The target was a bacterial polyketide cyclase.

Target sequence: MKDTRAVVTGFLNEVRSGRNPDAAGDYLAPKVLAHQLVAESPHTLERSPADYAAHVREFLRDYGVFELRVDELLVDGDKAYARWTQTGRDLAGRDGRPPSGAPLRQIGSACYRVADGRIVEYWIQSS

Starting minibinder: MKFDLENMTEEEKIEVALEIAEEISKKEGLNPEQEKTLLDSLQIMLQTGIDVDKFIEKYKELS

Modelled complex:
């Protein structure tokens, strides 16, 4: 059984980082509940590893090759909270403005729940 | 920052966690949107049941 820290660390460093989106199945269960906690319209999605890989490729399109620095990782039983700083480029535009190409520093965080050595559920704020 | 986790109420711990988040925001030079994201992340951590003590203890190690 892979422990919670190893699974979440591996996921962030290999998949969420954009380095190897197609490794998503090594860290994510076949059916993952992704809670999108947008302030005014929270909703839950079901994601496969393939869905997540596609999601990461959207990040690569929108931000280029970016750096993901994990600033905090806290493990409590089967859950891990992670906070990171993502530094890429503004290739998609923001707030109705066209893409600037400028460096873009973003803060993100999520809580991941691990079962049977894979992430089965996570809570993420979309900014 | 000095605090005694063993004798603090849940409300006191949440207040300390918010103070820590504000200190992080100042050190990192976060804009209002980024600061909101950081503060909302604490809410996620609490809603999912991760122990706020771990967040506070980590910050003690870094300061």
């Amino acid at each position: 059984m892979k422990d919670t820290r190893a699974v979440v660390t591996g996921f962030l460093n290999e998949v969420r980082s954009g380095r190897n989106p197609d490794a998503a199945g090594d860290y994510l269960a076949p059916k993952v509940l992704a809670h999108q906690l947008v302030a005014e319209s929270p909703h839950t999605l079901e994601r496969s590893p393939a869905d997540y890989a596609a999601h990461v490729r959207e990040f690569l399109r929108d931000y280029g090759v970016f750096e993901l620095r994990v600033d905090e990782l806290l493990v409590d039983g089967d859950k891990a909270y992670a906070r990171w700083t993502q530094t890429g480029r503004d290739l998609a535009g923001r707030d109705g403005r066209p893409p600037s190409g400028a460096p873009l520093r973003q803060i993100g965080s999520a809580c991941y729940r691990v079962a049977d050595g894979r992430i089965v559920e996570y809570w993420i704020q979309s900014s | 920052m000095k605090f005694d986790l063993e004798n603090m109420t849940e409300e006191e711990k949440i207040e300390v966690a918010l103070e820590i988040a504000e200190e992080i925001s100042k050190k990192e030079g976060l804009n209002p949107e980024q600061e909101k994201t950081l503060l909302d992340s604490l809410q996620i951590m609490l809603q999912t049941g991760i122990d706020v003590d771990k967040f506070i203890e980590k910050y003690k190690e870094l300061s």

Every structure and binding effect that follows was predicted by computer, and none should be taken as an experimental finding.

## Mutant 1: L38A and I50F

According to the model, L38A with I50F probably lowered affinity. The binder's Leu38, in helix 2, had rested on the target's Arg83, while its loop residue Ile50 had nestled among the target's Asp76, Lys79, Ala80, Tyr81 and Cys111. The mutant could not be placed reliably. Alanine may have left a gap, or phenylalanine may have crowded its site. We kept the starting design.

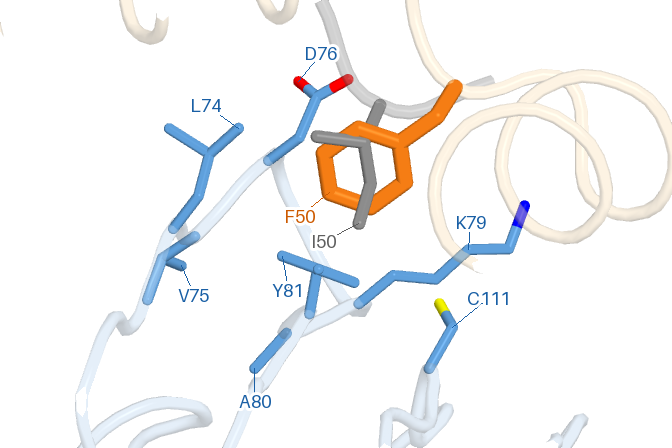
I50F near the target's Asp76, Lys79, Tyr81 and Cys111, with the old side chain gray, the new one orange and target residues blue. Only one of the repeated predictions is pictured each time, with dashes for its possible hydrogen bonds; only those that persist from model to model count as bonds in the text.

## Mutant 2: Q47A

Introduced into the running best, Q47A produced essentially no shift in predicted binding. Neither glutamine nor alanine at this helix 2 position held a lasting contact with the target, so trimming the side chain presumably gave up little. The change was not kept.

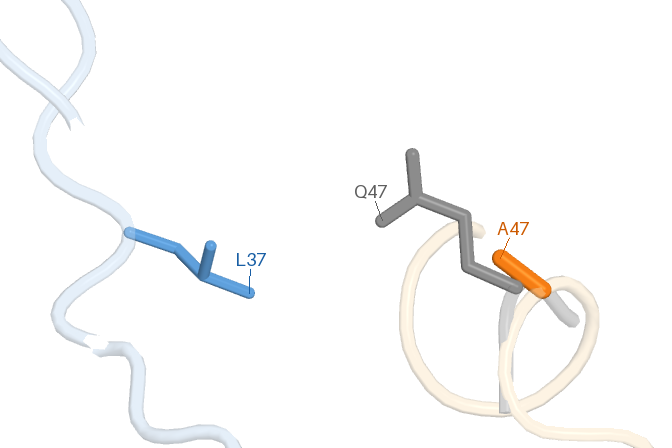
Q47A and the target's Leu37.

## Mutant 3: S41Y and D51Y

For S41Y with D51Y, the affinity prediction was a steep decline from the running best. The binder's Ser41, in helix 2, had packed against and hydrogen-bonded to the target's Tyr81. Its loop residue Asp51 had made a backbone hydrogen bond to the target's Asp76. With both tyrosines present, no trustworthy arrangement emerged. A large ring may not fit where serine sat, though either change could have been responsible.

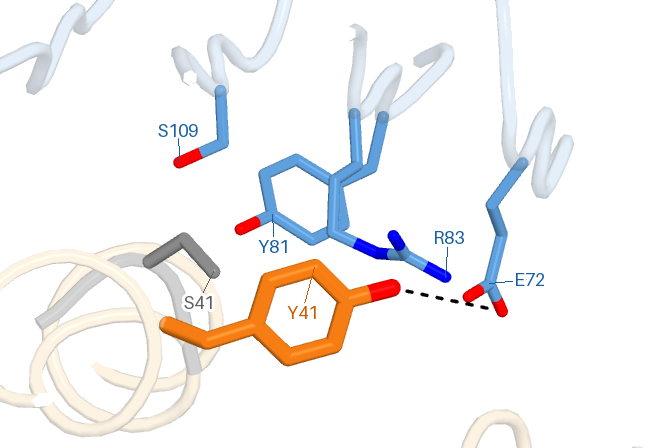
S41Y among the target's Glu72, Tyr81, Arg83 and Ser109.

## Mutant 4: I24V

The predicted binding outlook for I24V was negative. The binder's Ile24, in helix 1, had only grazed the target's Arg83, yet removing one methylene group left the complex without a dependable pose. So faint a contact hardly explained this. Perhaps isoleucine helped support the binder's own fold.

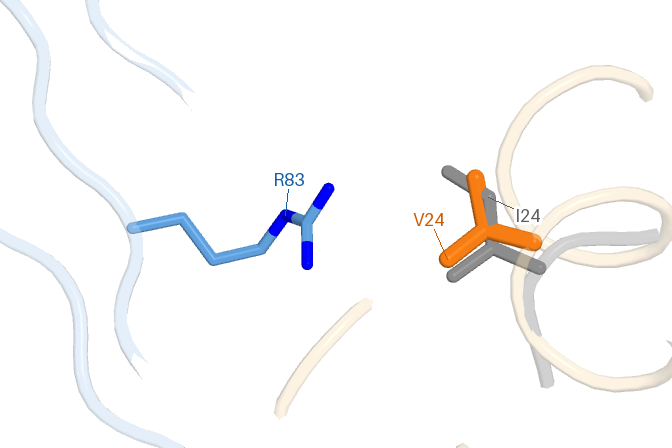
I24V beside the target's Arg83.

## Mutant 5: E28M and K54R

E28M with K54R was a predicted loss for binding. The binder's Glu28, in helix 1, had formed salt bridges with the target's Arg69 and Arg105, plus a backbone hydrogen bond to the latter. Its Lys54, in helix 3, had leaned on the target's Asp76. The mutant's placement was too uncertain to read contacts from. Methionine cannot form salt bridges, which made it the natural suspect, but neither change was tested alone.

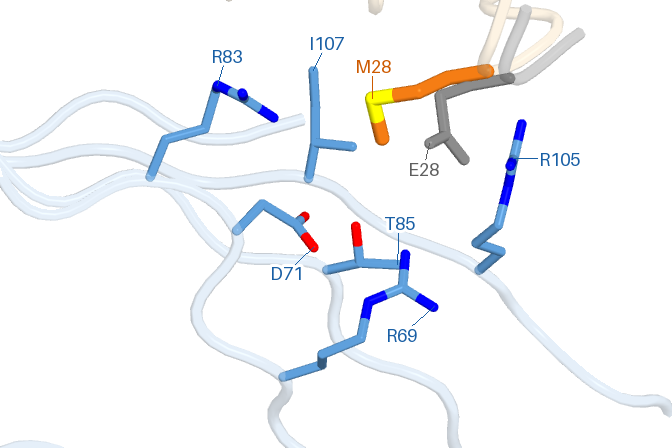
E28M near the target's Arg69, Asp71, Arg83 and Arg105.

## Mutant 6: I44N

With I44N, the modelled interaction was reinforced. The binder's Ile44, in helix 2, had packed against the target's Leu37, Trp123 and Gln125, and asparagine retained Leu37 and Trp123. Nearby, the binder's Thr37 gained a hydrogen bond to the target's Ser127, and its Met45 reached the target's Cys111.

Why would a polar residue help beside greasy ones? Asparagine showed no hydrogen bond of its own to the target, so the benefit may have been indirect, with a less bulky side chain letting the helix settle. This mutant became the running best.

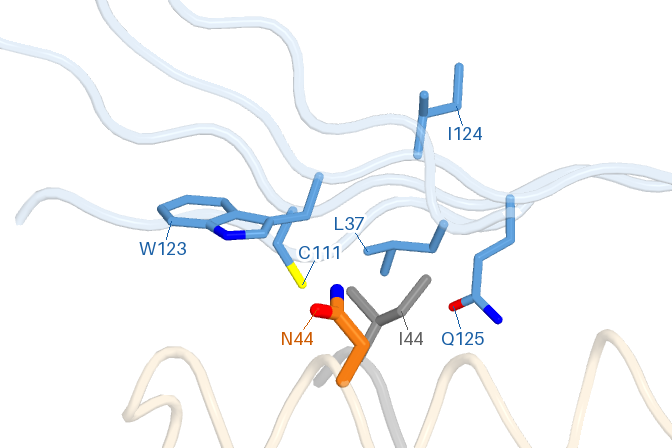
I44N beside the target's Leu37, Trp123 and Gln125.

## Mutant 7: G29Q and L62Q

By the model's estimate, G29Q with L62Q probably boosted affinity. Binder position 29, in the loop after helix 1, just brushed the target's Arg105 before and after, and position 62, in helix 3, had no stable contact either way. The gains came elsewhere: the binder's Leu42 met the target's Tyr81, while its Lys58 formed a salt bridge, and its Tyr59 a hydrogen bond, with the target's Glu72. The glutamines may have adjusted how the helices sat, but their contributions could not be separated. Both were carried forward.

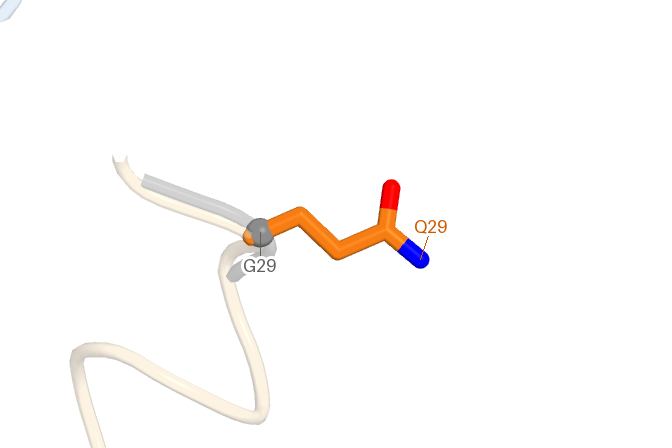
G29Q, with no target residue near enough to draw.

## Mutant 8: E28Q and L38S

Put into the running best, E28Q and L38S produced a large loss in predicted binding. At binder position 28, glutamine hydrogen-bonded to the target's Asp71 and Arg83 but gave up the links to Arg69 and Arg105. Ser38 scarcely reached the target's Arg83, where leucine had packed, and the binder's Ser41 switched its hydrogen bond from the target's Tyr81 to Ser109.

Glutamate had sat close to the like-charged Asp71, so neutralizing it might have seemed helpful. Any relief was apparently outweighed by the lost salt bridges, the lost packing, or both.

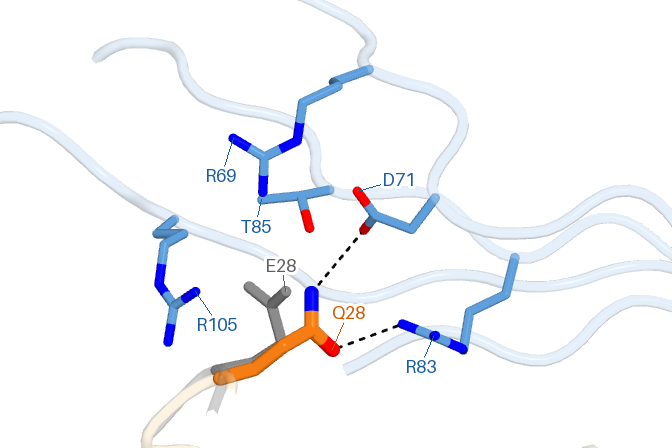
E28Q among the target's Arg69, Asp71, Arg83 and Arg105.

## Mutant 9: L30Y and K54L

For L30Y with K54L, predicted affinity improved over the running best. In the binder's loop, Tyr30 preserved leucine's packing on the target's Ile107 and added a hydrogen bond to Arg83. That chemistry made sense: a ring for the hydrophobic neighbor and a hydroxyl for the charged one. Leu54 lay against the target's Asp76, as lysine had.

The binder's Asp40 also gained a backbone hydrogen bond to the target's Gln125, while its Phe55, Lys58 and Tyr59 all let go of the target's Glu72. Neither change could claim sole credit, and both joined the running best.

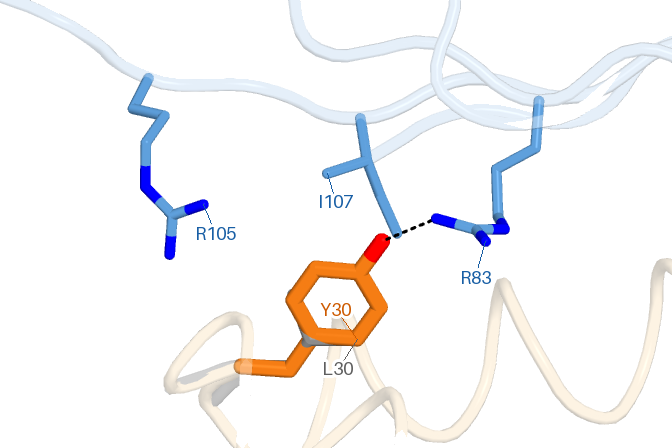
L30Y beside the target's Arg83, Arg105 and Ile107.

## Mutant 10: L38F and L42A

The computed outlook for L38F with L42A was strongly negative. By now, the binder's Leu38 and Leu42, both in helix 2, touched the target only lightly. Phe38 packed on the target's Arg83, while Ala42 fell away from Tyr81. The binder also lost Ser41's packing on the target's Tyr81, Glu33's packing on Ser127 and Asp40's hydrogen bond to Gln125. Redistributing bulk along this helix may have unseated it.

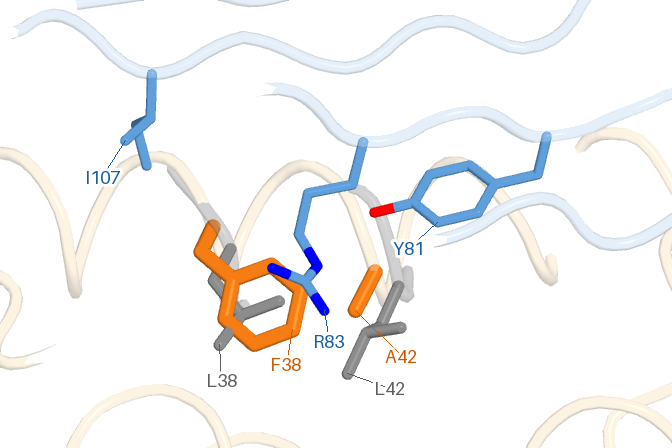
L38F and L42A near the target's Tyr81, Arg83 and Ile107.

## Mutant 11: L46F and Q47A

L46F with Q47A was a loss for modelled binding. Neither helix 2 position engaged the target consistently, before or after. The binder's Lys58 recovered its salt bridge to the target's Glu72, but its Glu33 and Thr37 stopped packing on the target's Ser127 and Gln125, respectively. Since Q47A had been neutral earlier, suspicion fell on the phenylalanine, perhaps acting through the binder's own packing.

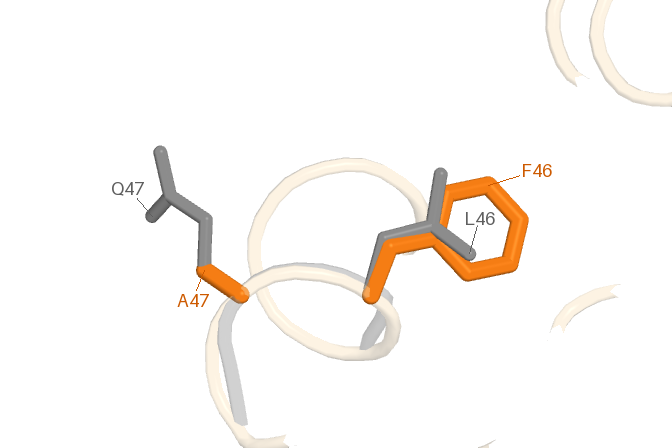
L46F and Q47A, with no target residue close enough to appear.

## Mutant 12: T48S and I50V

Because of T48S and I50V, the predicted interaction was severely undermined. In helix 2 of the binder, Ser48 retained threonine's backbone hydrogen bond to the target's Lys79 and its packing on Cys111 and Trp123. In the adjoining loop, Val50 still touched the target's Lys79 and Tyr81 but no longer reached Asp76 or Ala80. Each change removed a carbon, plausibly loosening a snug patch.

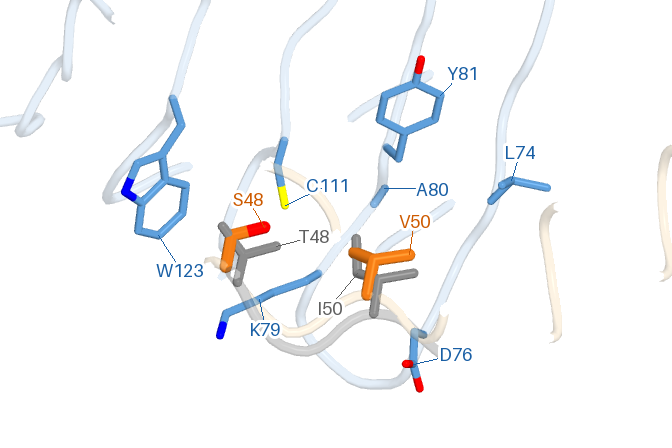
T48S and I50V among the target's Asp76, Lys79, Ala80, Tyr81, Cys111 and Trp123.

## Mutant 13: T48S

In the model, T48S alone probably reduced affinity. The binder's Ser48 kept the backbone bond to the target's Lys79 and the contact with Cys111, but this time lost Trp123. Threonine's methyl group seemed to improve the fit, although the Trp123 contact had survived in the preceding mutant. The decline was smaller here, suggesting that I50V had carried a cost of its own.

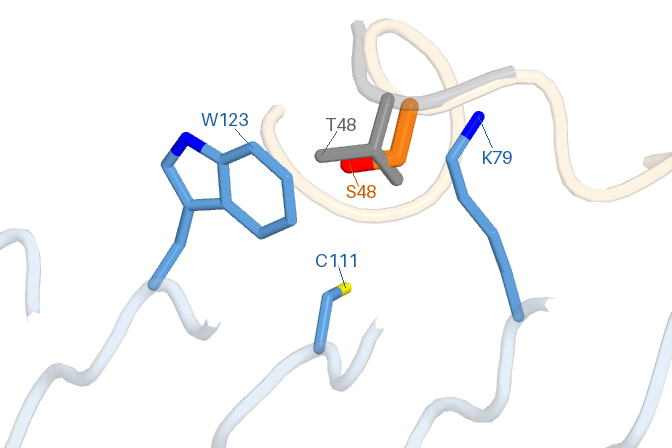
T48S beside the target's Lys79, Cys111 and Trp123.

## Mutant 14: S41D

Added to the running best, S41D caused a large drop in computed binding. The binder's Asp41 still engaged the target's Tyr81 and added packing and a hydrogen bond with Ser109, but lost Gln125. Further along the helix, its Thr37 stopped packing on the target's Gln125 and Ser126, and its Glu33 on Ser127. A larger, charged group was probably costly to bury here, even with an extra hydrogen bond.

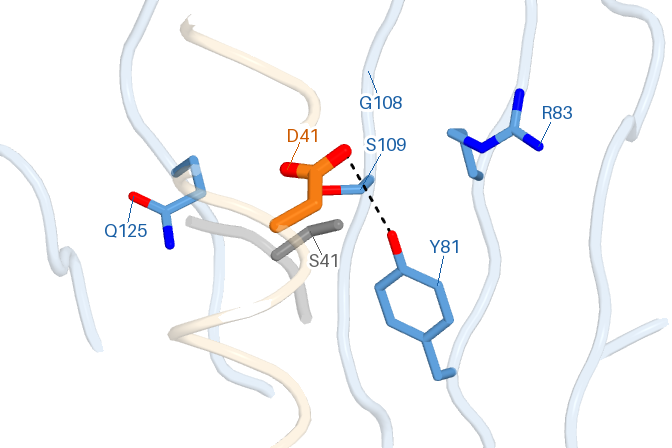
S41D among the target's Tyr81, Ser109 and Gln125.

## Mutant 15: Y30W and I50R

For Y30W with I50R, the prediction was affinity far below the running best, with no credible pose. Tryptophan removed the hydroxyl with which the binder's Tyr30 could bond to the target's Arg83. Arginine put a long, positive side chain where the binder's Ile50 had fitted against the target's Lys79, Ala80 and Tyr81. Either could have spoiled the fit.

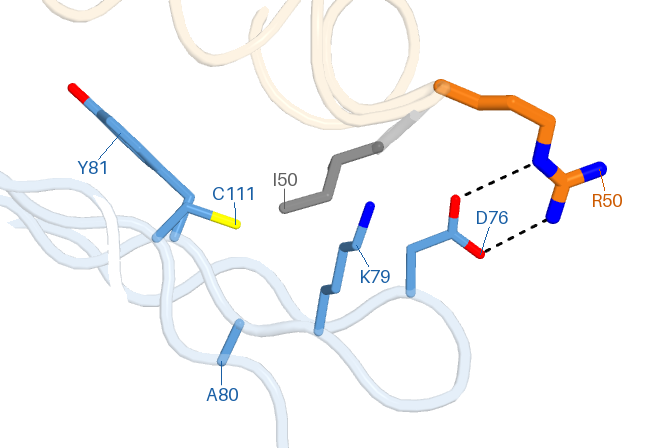
I50R near the target's Asp76, Lys79, Ala80 and Tyr81.

## Mutant 16: I24W

The binding forecast for I24W was sharply negative. Where the binder's isoleucine had skimmed the target's Arg83, tryptophan packed on both Arg83 and Asp71. However, the binder's Tyr30 lost its hydrogen bond to that arginine, and its Thr37 lost the target's Gln125. The big ring may have displaced more useful interactions. With valine also unfavorable, this position seemed sensitive to size in both directions.

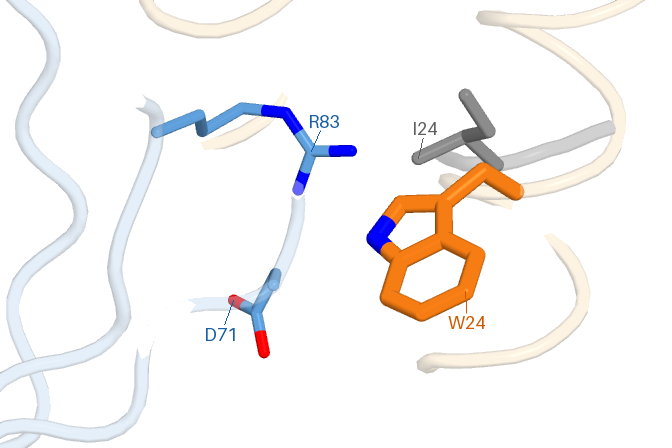
I24W beside the target's Asp71 and Arg83.

## Mutant 17: M45F

M45F was a major predicted loss for binding. In the binder's helix 2, phenylalanine packed on the target's Tyr81 just as methionine had. But the binder's Ser41 traded its hydrogen bond with Tyr81 for one with the target's Ser109, and its Asp40 lost the backbone bond to the target's Gln125. Flexible methionine could presumably mold itself around the tyrosine, whereas a rigid ring shifted its neighbors.

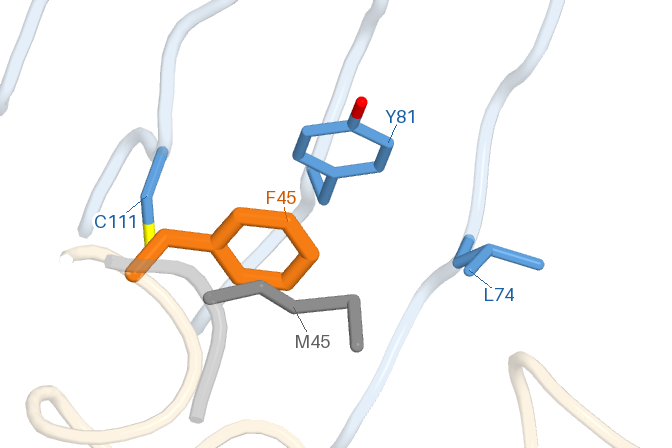
M45F near the target's Leu74, Tyr81 and Cys111.

## Mutant 18: L54F and F55M

Owing to L54F and F55M, the modelled interaction was greatly weakened. These helix 3 positions kept their partners, with the binder's Phe54 on the target's Asp76 and its Met55 on the target's Leu74. The binder's Lys58 even regained the salt bridge to the target's Glu72. Yet in helix 2, its Thr37 lost the target's Gln125 and Ser126, and its Asn44 lost the target's Trp123. Reshaping one edge may have tilted the binder away from the other.

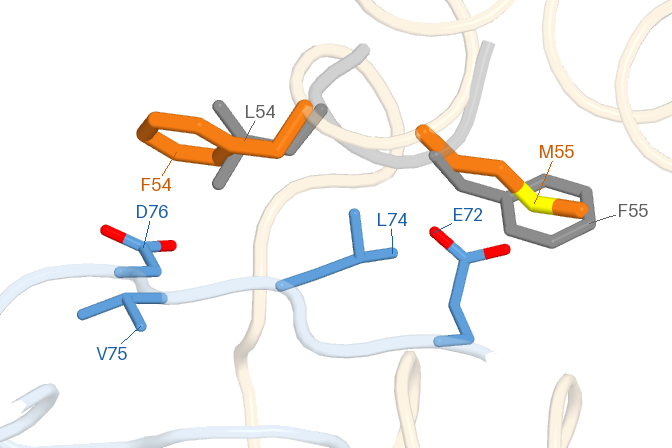
L54F and F55M near the target's Glu72, Leu74 and Asp76.

## Mutant 19: Q47A

According to the model, Q47A in the current running best probably left affinity about the same. Once again, neither side chain held on to the target. The binder's Asp40 lost its backbone hydrogen bond to the target's Gln125, suggesting that this bond alone was not decisive. Glutamine stayed.

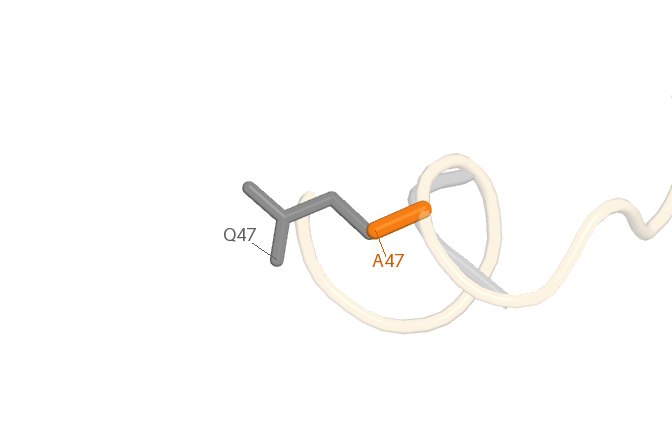
Q47A, with no target residue within drawing distance.

## What this target favored

The overall best was mutant 9, which carried G29Q, L30Y, I44N, K54L and L62Q. Its predicted binding was far better than the starting design's, and its interface was modelled with confidence.

Final sequence: MKFDLENMTEEEKIEVALEIAEEISKKEQYNPEQEKTLLDSLQNMLQTGIDVDLFIEKYKEQS

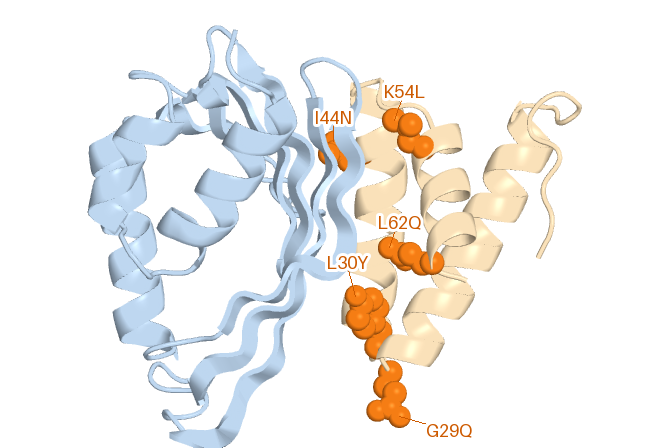
The final complex, with the target pale blue, the binder pale orange and the side chains that differ from the start as orange spheres.

The predictions favored a close fit across the target's strands. Around the target's Tyr81, the binder did best with a small, neutral hydrogen-bonding residue at 41, flexible methionine at 45 and isoleucine filling position 50. Beside the target's Trp123, threonine beat serine at binder position 48, and asparagine beat isoleucine at 44.

Toward the target's arginines, the favored binder offered negative Glu28 to Arg69, backbone hydrogen bonds to Arg105, and Tyr30 to bridge Arg83 and Ile107, although these positions were only tested in paired changes. Its polar Glu33, Gln34 and Thr37 lined the target's Ile107 and the stretch from Gln125 to Ser127, while its Leu54 and Phe55 covered the target's Asp76 and Leu74. Binder position 47 tolerated alanine.

The predictions argued against resizing the binder's Ile24 or Ile50, putting charge at 41, or forcing a ring into 45. They also discouraged chasing individual contacts, since bonds to the target's Ser109 or Glu72 repeatedly appeared in poorer mutants. What they favored was keeping helix 2 seated along its length, from the target's Trp123 and Tyr81 out to Ser127.